User: The target is a CdiI immunity protein domain-containing protein from Acinetobacter.

Target sequence: MIKHKERRENLIVYLTDLATYPNKFNIKENEKILDMDLDDIIHFFFDDTQLANNTARELGWILESEEEIHIIKDLTEILDKILDKYGVYLLDTDYIYKPEWKNIIYTAQKALDIIEKSNLN

Starting nanobody, numbered sequentially: QGQLVESGGGLVQPGGSLRLSCADAGDTSSVLLMAWYRQAPGKERELVARIFSGGLTQYADFVKGRFTISRDNAKSTLYLQMNSLKPEDTAMYYCARLNFSDLNTLYWGQGTRVTVSA

Computed backbone of the complex, before any changes:
Amino acid sequence: MIKHKERRENLIVYLTDLATYPNKFNIKENEKILDMDLDDIIHFFFDDTQLANNTARELGWILESEEEIHIIKDLTEILDKILDKYGVYLLDTDYIYKPEWKNIIYTAQKALDIIEKSNLN
Amino acid sequence: QGQLVESGGGLVQPGGSLRLSCADAGDTSSVLLMAWYRQAPGKERELVARIFSGGLTQYADFVKGRFTISRDNAKSTLYLQMNSLKPEDTAMYYCARLNFSDLNTLYWGQGTRVTVSA
């Protein structure tokens, strides 16, 4: 039973944003709802939760399974490597145009697939 | 594919209200989110509001405080309550659905027209 249900809902929102951006439907700014940006997503994973720093501790709070732990750890490691490589002075959507960003999209899609399986149980 | 059918559009004076509905005849068990988009003449289609399967809602900045998105799971119907309507809200309004099973495809309705004029 998930103890931080609201945070799990926020996880699904942020994974959806990562998985669908850039929007193939030529509605690039609308998919963000303009007030939501990459900074919010990064703070959620690295600052507001332990999803990046100690992913396994979120089991039973935000995450439901070992499969969820594994895929979220993979996602946050890719994010961390991108931030390490390009630094923190790229303060806008420039990170999403880096060649490594396709791995974020793919991994977020896998994470949503795993979460759907958990929700069906 | 289940069809999305919008209704509730019409002509309304500034300051008025409308309630849009979107009936989803398909199986909604795999729905990740539903949303309202709008398109004014000569403009790109833009997100108005979205609601996730867990109930979390989000709104475009231009809408904050005036519109409310909701979903009746028993009726498989998405709603948009629009209050304090302005002439700049004049547009075609579209219902959309994103499924877990296909994150690259938004399913669209045919749209319902909203006209706000004196």
């Amino acid at each position: 039973m998930i103890k931080h249900k609201e945070r799990r809902e926020n996880l699904i929102v942020y994974l959806t944003d990562l998985a669908t951006y850039p929007n193939k439907f030529n509605i690039k700014e609308n998919e963000k709802i303009l007030d939501m940006d990459l900074d919010d997503i990064i703070h959620f994973f690295f600052d507001d939760t332990q999803l990046a720093n100690n992913t396994a501790r979120e089991l039973g709070w935000i995450l439901e399974s070992e499969e969820e732990i594994h895929i979220i750890k993979d996602l946050t490691e890719i994010l961390d490597k991108i931030l390490d490589k390009y630094g923190v002075y790229l303060l806008d959507t420039d990170y999403i145009y880096k060649p490594e960003w396709k791995n974020i999209i793919y991994t977020a899609q896998k994470a949503l697939d795993i979460i759907e399986k958990s929700n069906l149980n | 594919q289940g069809q999305l059918v919008e209704s509730g559009g019409g002509l309304v004076q500034p300051g008025g209200s409308l309630r849009l509905s979107c009936a989803d005849a398909g199986d909604t068990s795999s729905v990740l989110l539903m949303a309202w988009y709008r398109q004014a003449p000569g403009k790109e289609r833009e997100l108005v509001a979205r609601i996730f399967s867990g109930g979390l809602t989000q709104y475009a900045d231009f809408v904050k405080g005036r519109f409310t998105i909701s979903r009746d799971n028993a009726k498989s119907t998405l709603y948009l309550q629009m209050n304090s309507l302005k002439p700049e809200d004049t547009a075609m309004y579209y219902c959309a659905r994103l499924n877990f099973s296909d994150l690259n495809t938004l399913y669209w309705g045919q749209g319902t027209r909203v006209t706000v004029s004196a």

Reply: All structures and outcomes here are computed predictions, with no experiment to confirm them.

User: What happens with asparagine in place of the binder's Phe52?

Reply: The design ranks far lower. In CDR2, Phe52 rests on the target's helical Val13 and Thr16. With asparagine, no reliable pose emerges, probably because a small polar group cannot cover that surface.

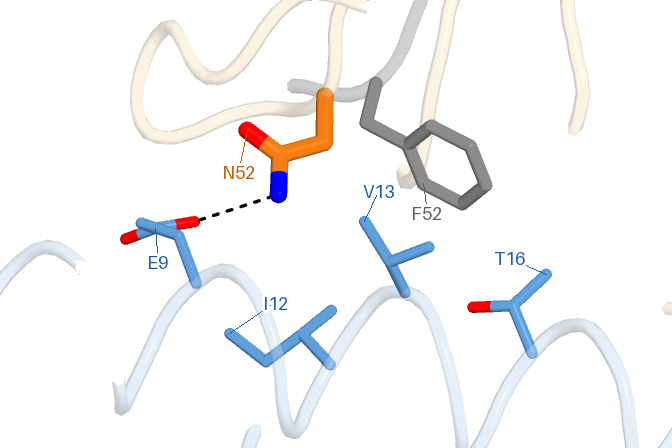
Asparagine (orange) in place of Phe52 (gray), with target Val13 and Thr16 (blue). In every panel, a dashed line is a polar contact in that particular model; the description keeps to bonds found in a majority of the models.

User: What about methionine in place of Phe52, with glycine in place of Leu33?

Reply: The modelled interaction gets much weaker. Leu33 in CDR1 only grazes target Thr16, but with its side chain and the Phe52 ring both gone, the binder's placement is uncertain. Either mutation could be responsible.

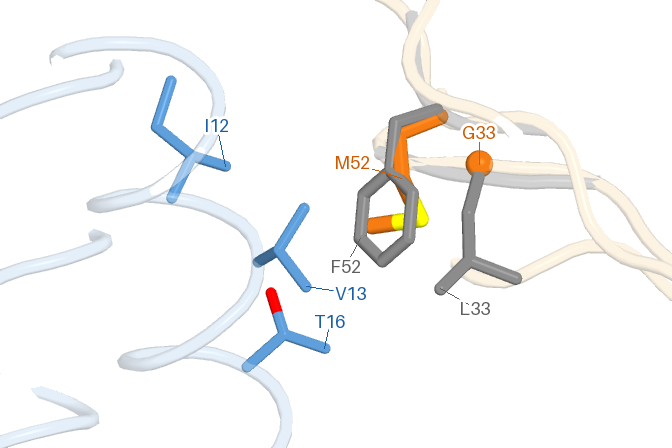
Methionine and glycine in place of Phe52 and Leu33, overlaid on the earlier pose beside target Val13 and Thr16.

User: And tyrosine in place of Leu32, with isoleucine in place of Leu33?

Reply: This pair comes out far behind in the prediction. Both leucines lie by target Thr16, Leu32 more snugly, and the variant has no dependable pose. Added bulk or altered branching may fit poorly against the helix.

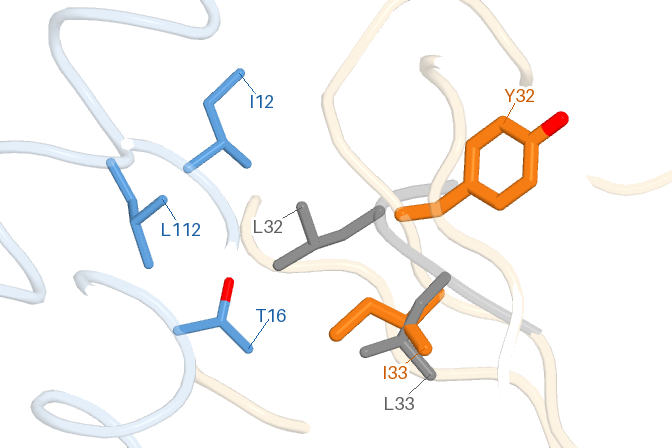
Tyrosine and isoleucine in place of Leu32 and Leu33, overlaid on the earlier pose beside target Ile12 and Thr16.

User: How does isoleucine in place of Arg50 fare?

Reply: It is predicted to impair binding, so the starting design remains the incumbent. Arg50 in CDR2 forms a salt bridge with target Asp17. Isoleucine cannot pair with that charge, which may explain why no clear pose emerges.

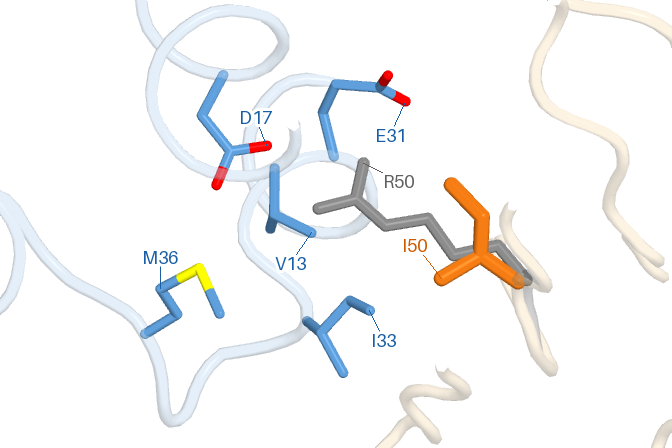
Isoleucine in place of Arg50, overlaid on the earlier pose beside target Asp17.

User: What about asparagine in place of Gln58?

Reply: It ranks higher and becomes the incumbent. Gln58 in CDR2 just brushes target Val13, whereas asparagine settles against target Leu34, suggesting that the shorter amide fits more easily. Binder Ser30 also gains contact with target Glu116.

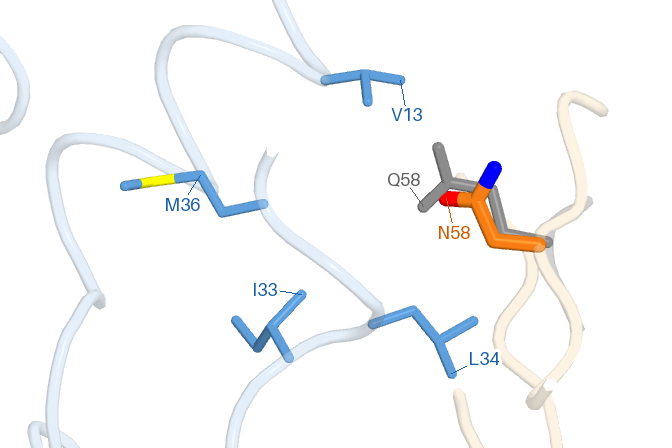
Asparagine in place of Gln58, with target Val13 and Leu34.

User: And tyrosine in place of Asn104?

Reply: The ranking is essentially unchanged, so Asn104 stays. This CDR3 residue skims target Lys24 and Gln109, while tyrosine lies against Gln109 and hydrogen-bonds to it. Binder Leu98 loses contact with target Phe25, however, perhaps cancelling the gain.

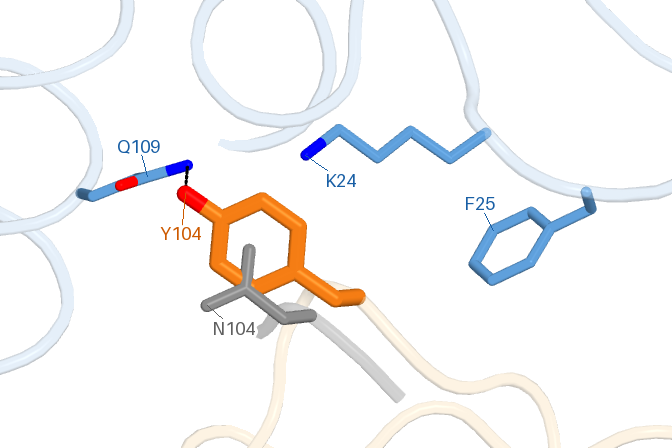
Tyrosine in place of Asn104, with target Lys24, Phe25 and Gln109.

User: What does lysine in place of Gly54 do?

Reply: The modelled interaction gets weaker. Gly54 in CDR2 hardly meets target Glu9, while lysine reaches target Asn119 in a shifted pose. Binder Phe52 gains target Ile12, but binder Ser30 leaves target Glu116, and binder Leu98 and Leu106 leave target Phe25. Those losses plausibly outweigh the gains.

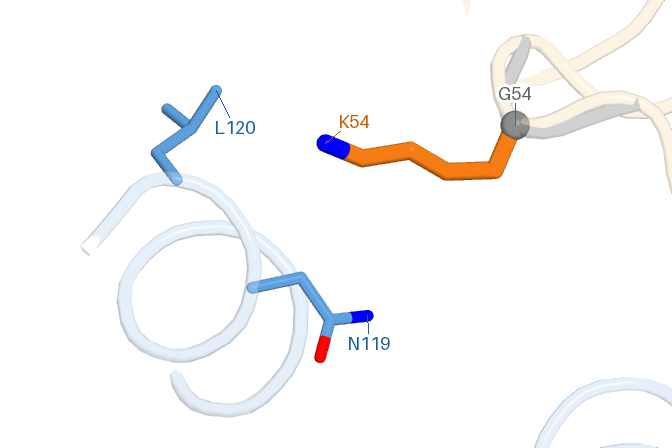
Lysine in place of Gly54, with the old binder overlaid on the new pose beside target Asn119 and Leu120.

User: How about serine in place of Leu56?

Reply: This design comes out ahead in the prediction and becomes the incumbent, keeping Asn58. The CDR2 leucine lies against target Glu9, Asn10 and Val13, whereas serine hydrogen-bonds to Glu9. A small hydroxyl group may suit this largely polar patch better.

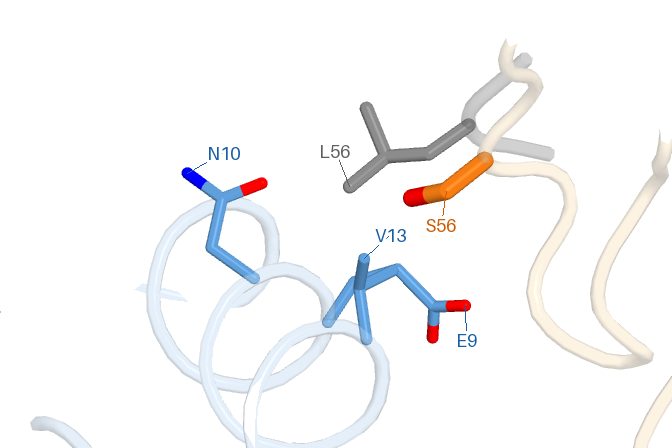
Serine in place of Leu56, with target Glu9, Asn10 and Val13.

User: And isoleucine in place of Leu103, with tyrosine in place of Asn104?

Reply: Together they rank lower. Isoleucine keeps leucine's contacts with target Gln109 and Leu112 and adds Ala19. Tyrosine replaces asparagine's faint contacts, touching target Ile105 and hydrogen-bonding to Gln109. These additions do not explain the decline, though tyrosine's earlier neutrality casts suspicion on isoleucine.

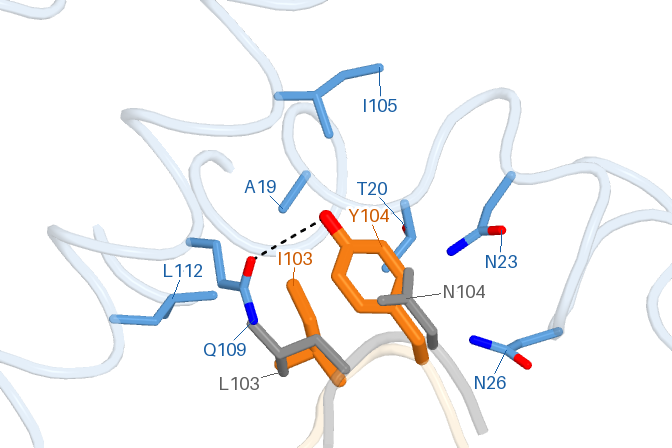
Isoleucine and tyrosine in place of Leu103 and Asn104, with target Ala19, Ile105, Gln109 and Leu112.

User: What happens with valine in place of Phe100?

Reply: It is predicted to impair binding severely. The CDR3 ring spans target Leu112 and Glu116, one helical turn apart. Valine reaches only Glu116, so lost hydrophobic contact with Leu112 is the likely cost.

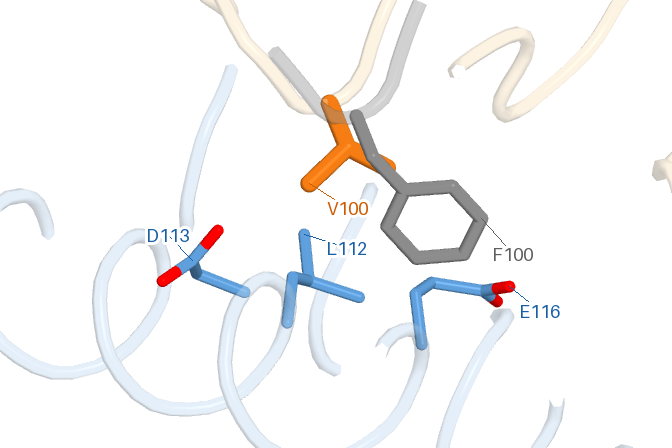
Valine in place of Phe100, with target Leu112 and Glu116.

User: What about histidine in place of Phe52, with tyrosine in place of Leu106?

Reply: The design falls far behind in the prediction. Histidine still meets target Val13 and Thr16, and tyrosine in CDR3 keeps leucine's contact with target Phe25 while adding Lys24. Histidine's polarity may be unfavorable beside valine, but the two effects cannot be separated.

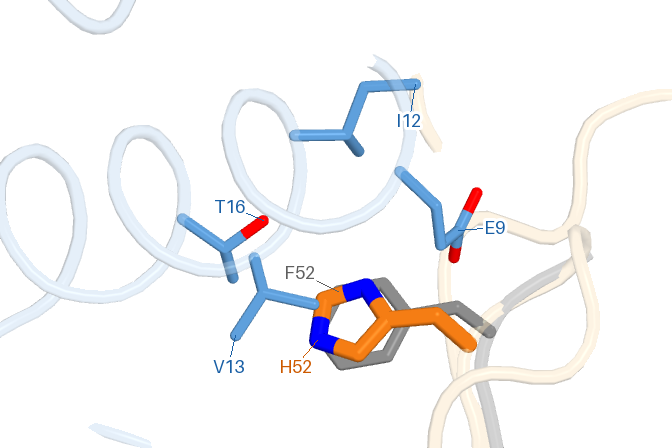
Histidine in place of Phe52, with target Val13 and Thr16.

User: And alanine in place of Leu98?

Reply: The modelled interaction becomes far weaker. Leu98 in CDR3 leans on target Phe25, while alanine makes no consistent contact. Binder Phe100 gains a backbone hydrogen bond to target Gln109, and binder Leu103 meets target Thr16 and Thr20, but these apparently cannot replace the hydrophobic contact.

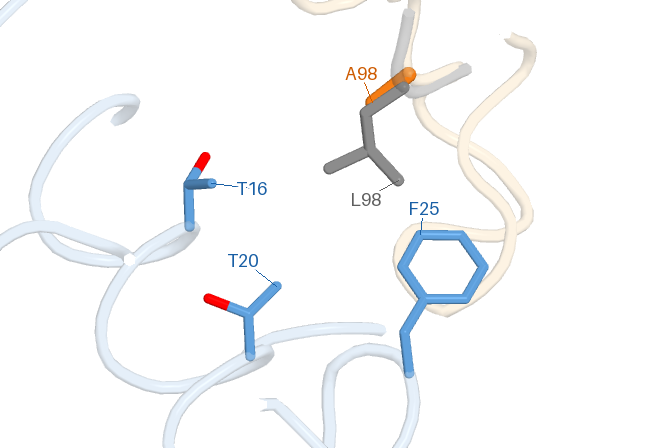
Alanine in place of Leu98, with target Thr16, Thr20 and Phe25.

User: How does tyrosine in place of Phe52 fare?

Reply: It ranks far lower. Both rings cover target Val13 and Thr16, so the contacts offer no explanation. The extra hydroxyl may be crowded or buried without a partner.

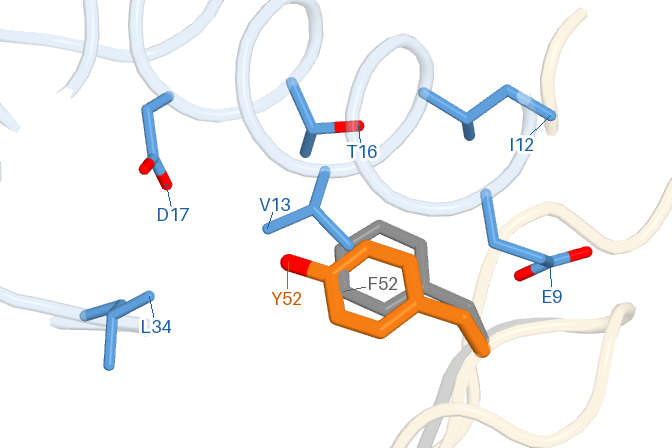
Tyrosine in place of Phe52, with target Val13, Thr16 and Asp17.

User: What about asparagine in place of Phe100, with aspartate in place of Asn104?

Reply: These mutations are predicted to impair binding greatly. The ring on target Leu112 and Glu116 disappears, a charge replaces the amide near target Lys24 and Gln109, and no trustworthy pose remains. Ring loss would fit the valine result, though aspartate may contribute.

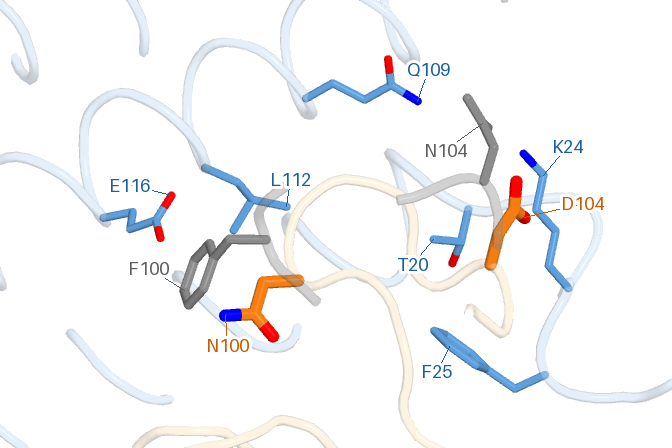
Asparagine and aspartate in place of Phe100 and Asn104, overlaid on the earlier pose beside target Lys24, Gln109, Leu112 and Glu116.

User: And tyrosine in place of both Arg50 and Phe52?

Reply: This design ranks lower than the incumbent. Tyr50 trades the salt bridge to target Asp17 for contact with target Ile33, while Tyr52 stays on target Val13 and Thr16. As the pose moves, binder Glu44 meets target Lys28 and binder Leu103 leaves target Leu112. The drop is smaller than with Tyr52 alone, so the rearrangement may partly accommodate that residue.

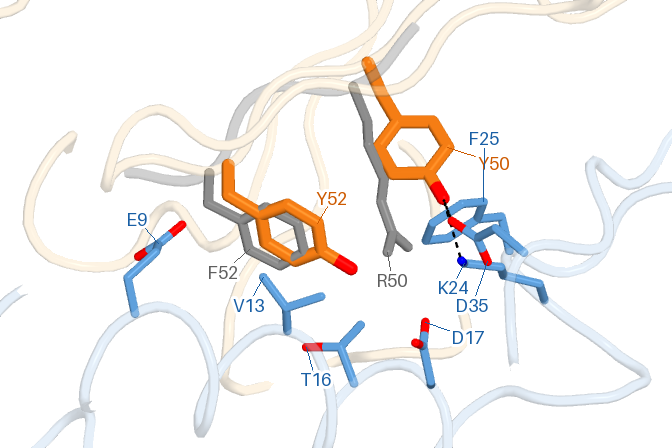
Tyrosines in place of Arg50 and Phe52, with target Val13, Thr16 and Asp17.

User: What about tyrosine in place of both Phe100 and Leu103?

Reply: The pair is predicted to improve binding and is carried forward. Tyr100 retains the contacts with target Leu112 and Glu116. Tyr103 keeps those with target Gln109 and Leu112 and also reaches Asp113, hydrogen-bonding to its side chain and backbone. The pose adjusts, and binder Ser101 hydrogen-bonds to Asp113 too. This network may explain the gain, although neither mutation appears alone.

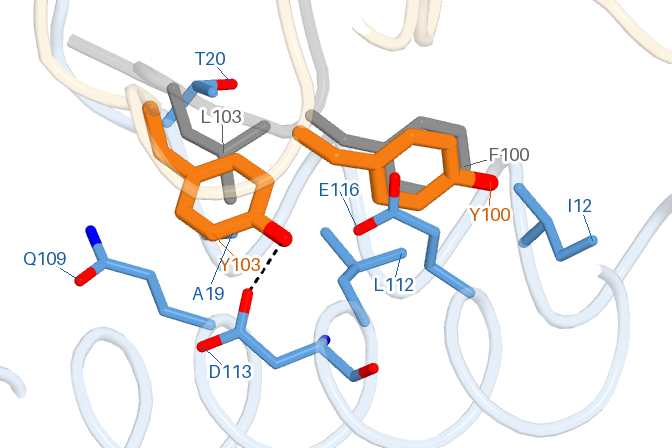
Tyrosines in place of Phe100 and Leu103, with target Gln109, Leu112, Asp113 and Glu116.

User: Which design is best overall?

Reply: The incumbent, carrying Ser56, Asn58, Tyr100 and Tyr103, which ranks far higher than the start.

Its sequence: QGQLVESGGGLVQPGGSLRLSCADAGDTSSVLLMAWYRQAPGKERELVARIFSGGSTNYADFVKGRFTISRDNAKSTLYLQMNSLKPEDTAMYYCARLNYSDYNTLYWGQGTRVTVSA

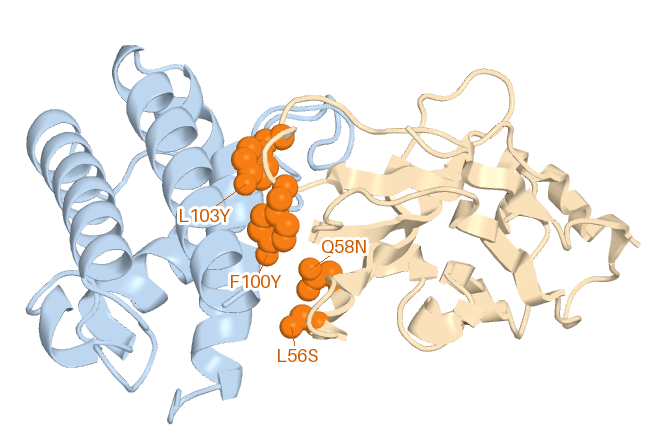
The final complex, with the target pale blue, the binder pale orange and side chains that differ from the start as orange spheres.

User: What does this target want from a binder?

Reply: The predictions favor hydrophobic contacts bordered by matched polar groups. In CDR2, they favor Arg50 opposite target Asp17 and phenylalanine at 52 over target Val13 and Thr16, with CDR1's Leu32 alongside. Short polar residues suit binder positions 56 and 58, although their contacts are not evident in the final pose.

In CDR3, they favor leucines at 98 and 106 against target Phe25, an aromatic ring at 100 across target Leu112 and Glu116, and, alongside Tyr100, hydroxyls at 101 and 103 that reach target Asp113.

They disfavor replacing the binder's Phe52 even with similar rings, shrinking its side chains at 98 or 100, giving up Arg50, or putting lysine at 54. Extra contacts alone do not reliably strengthen the modelled interaction.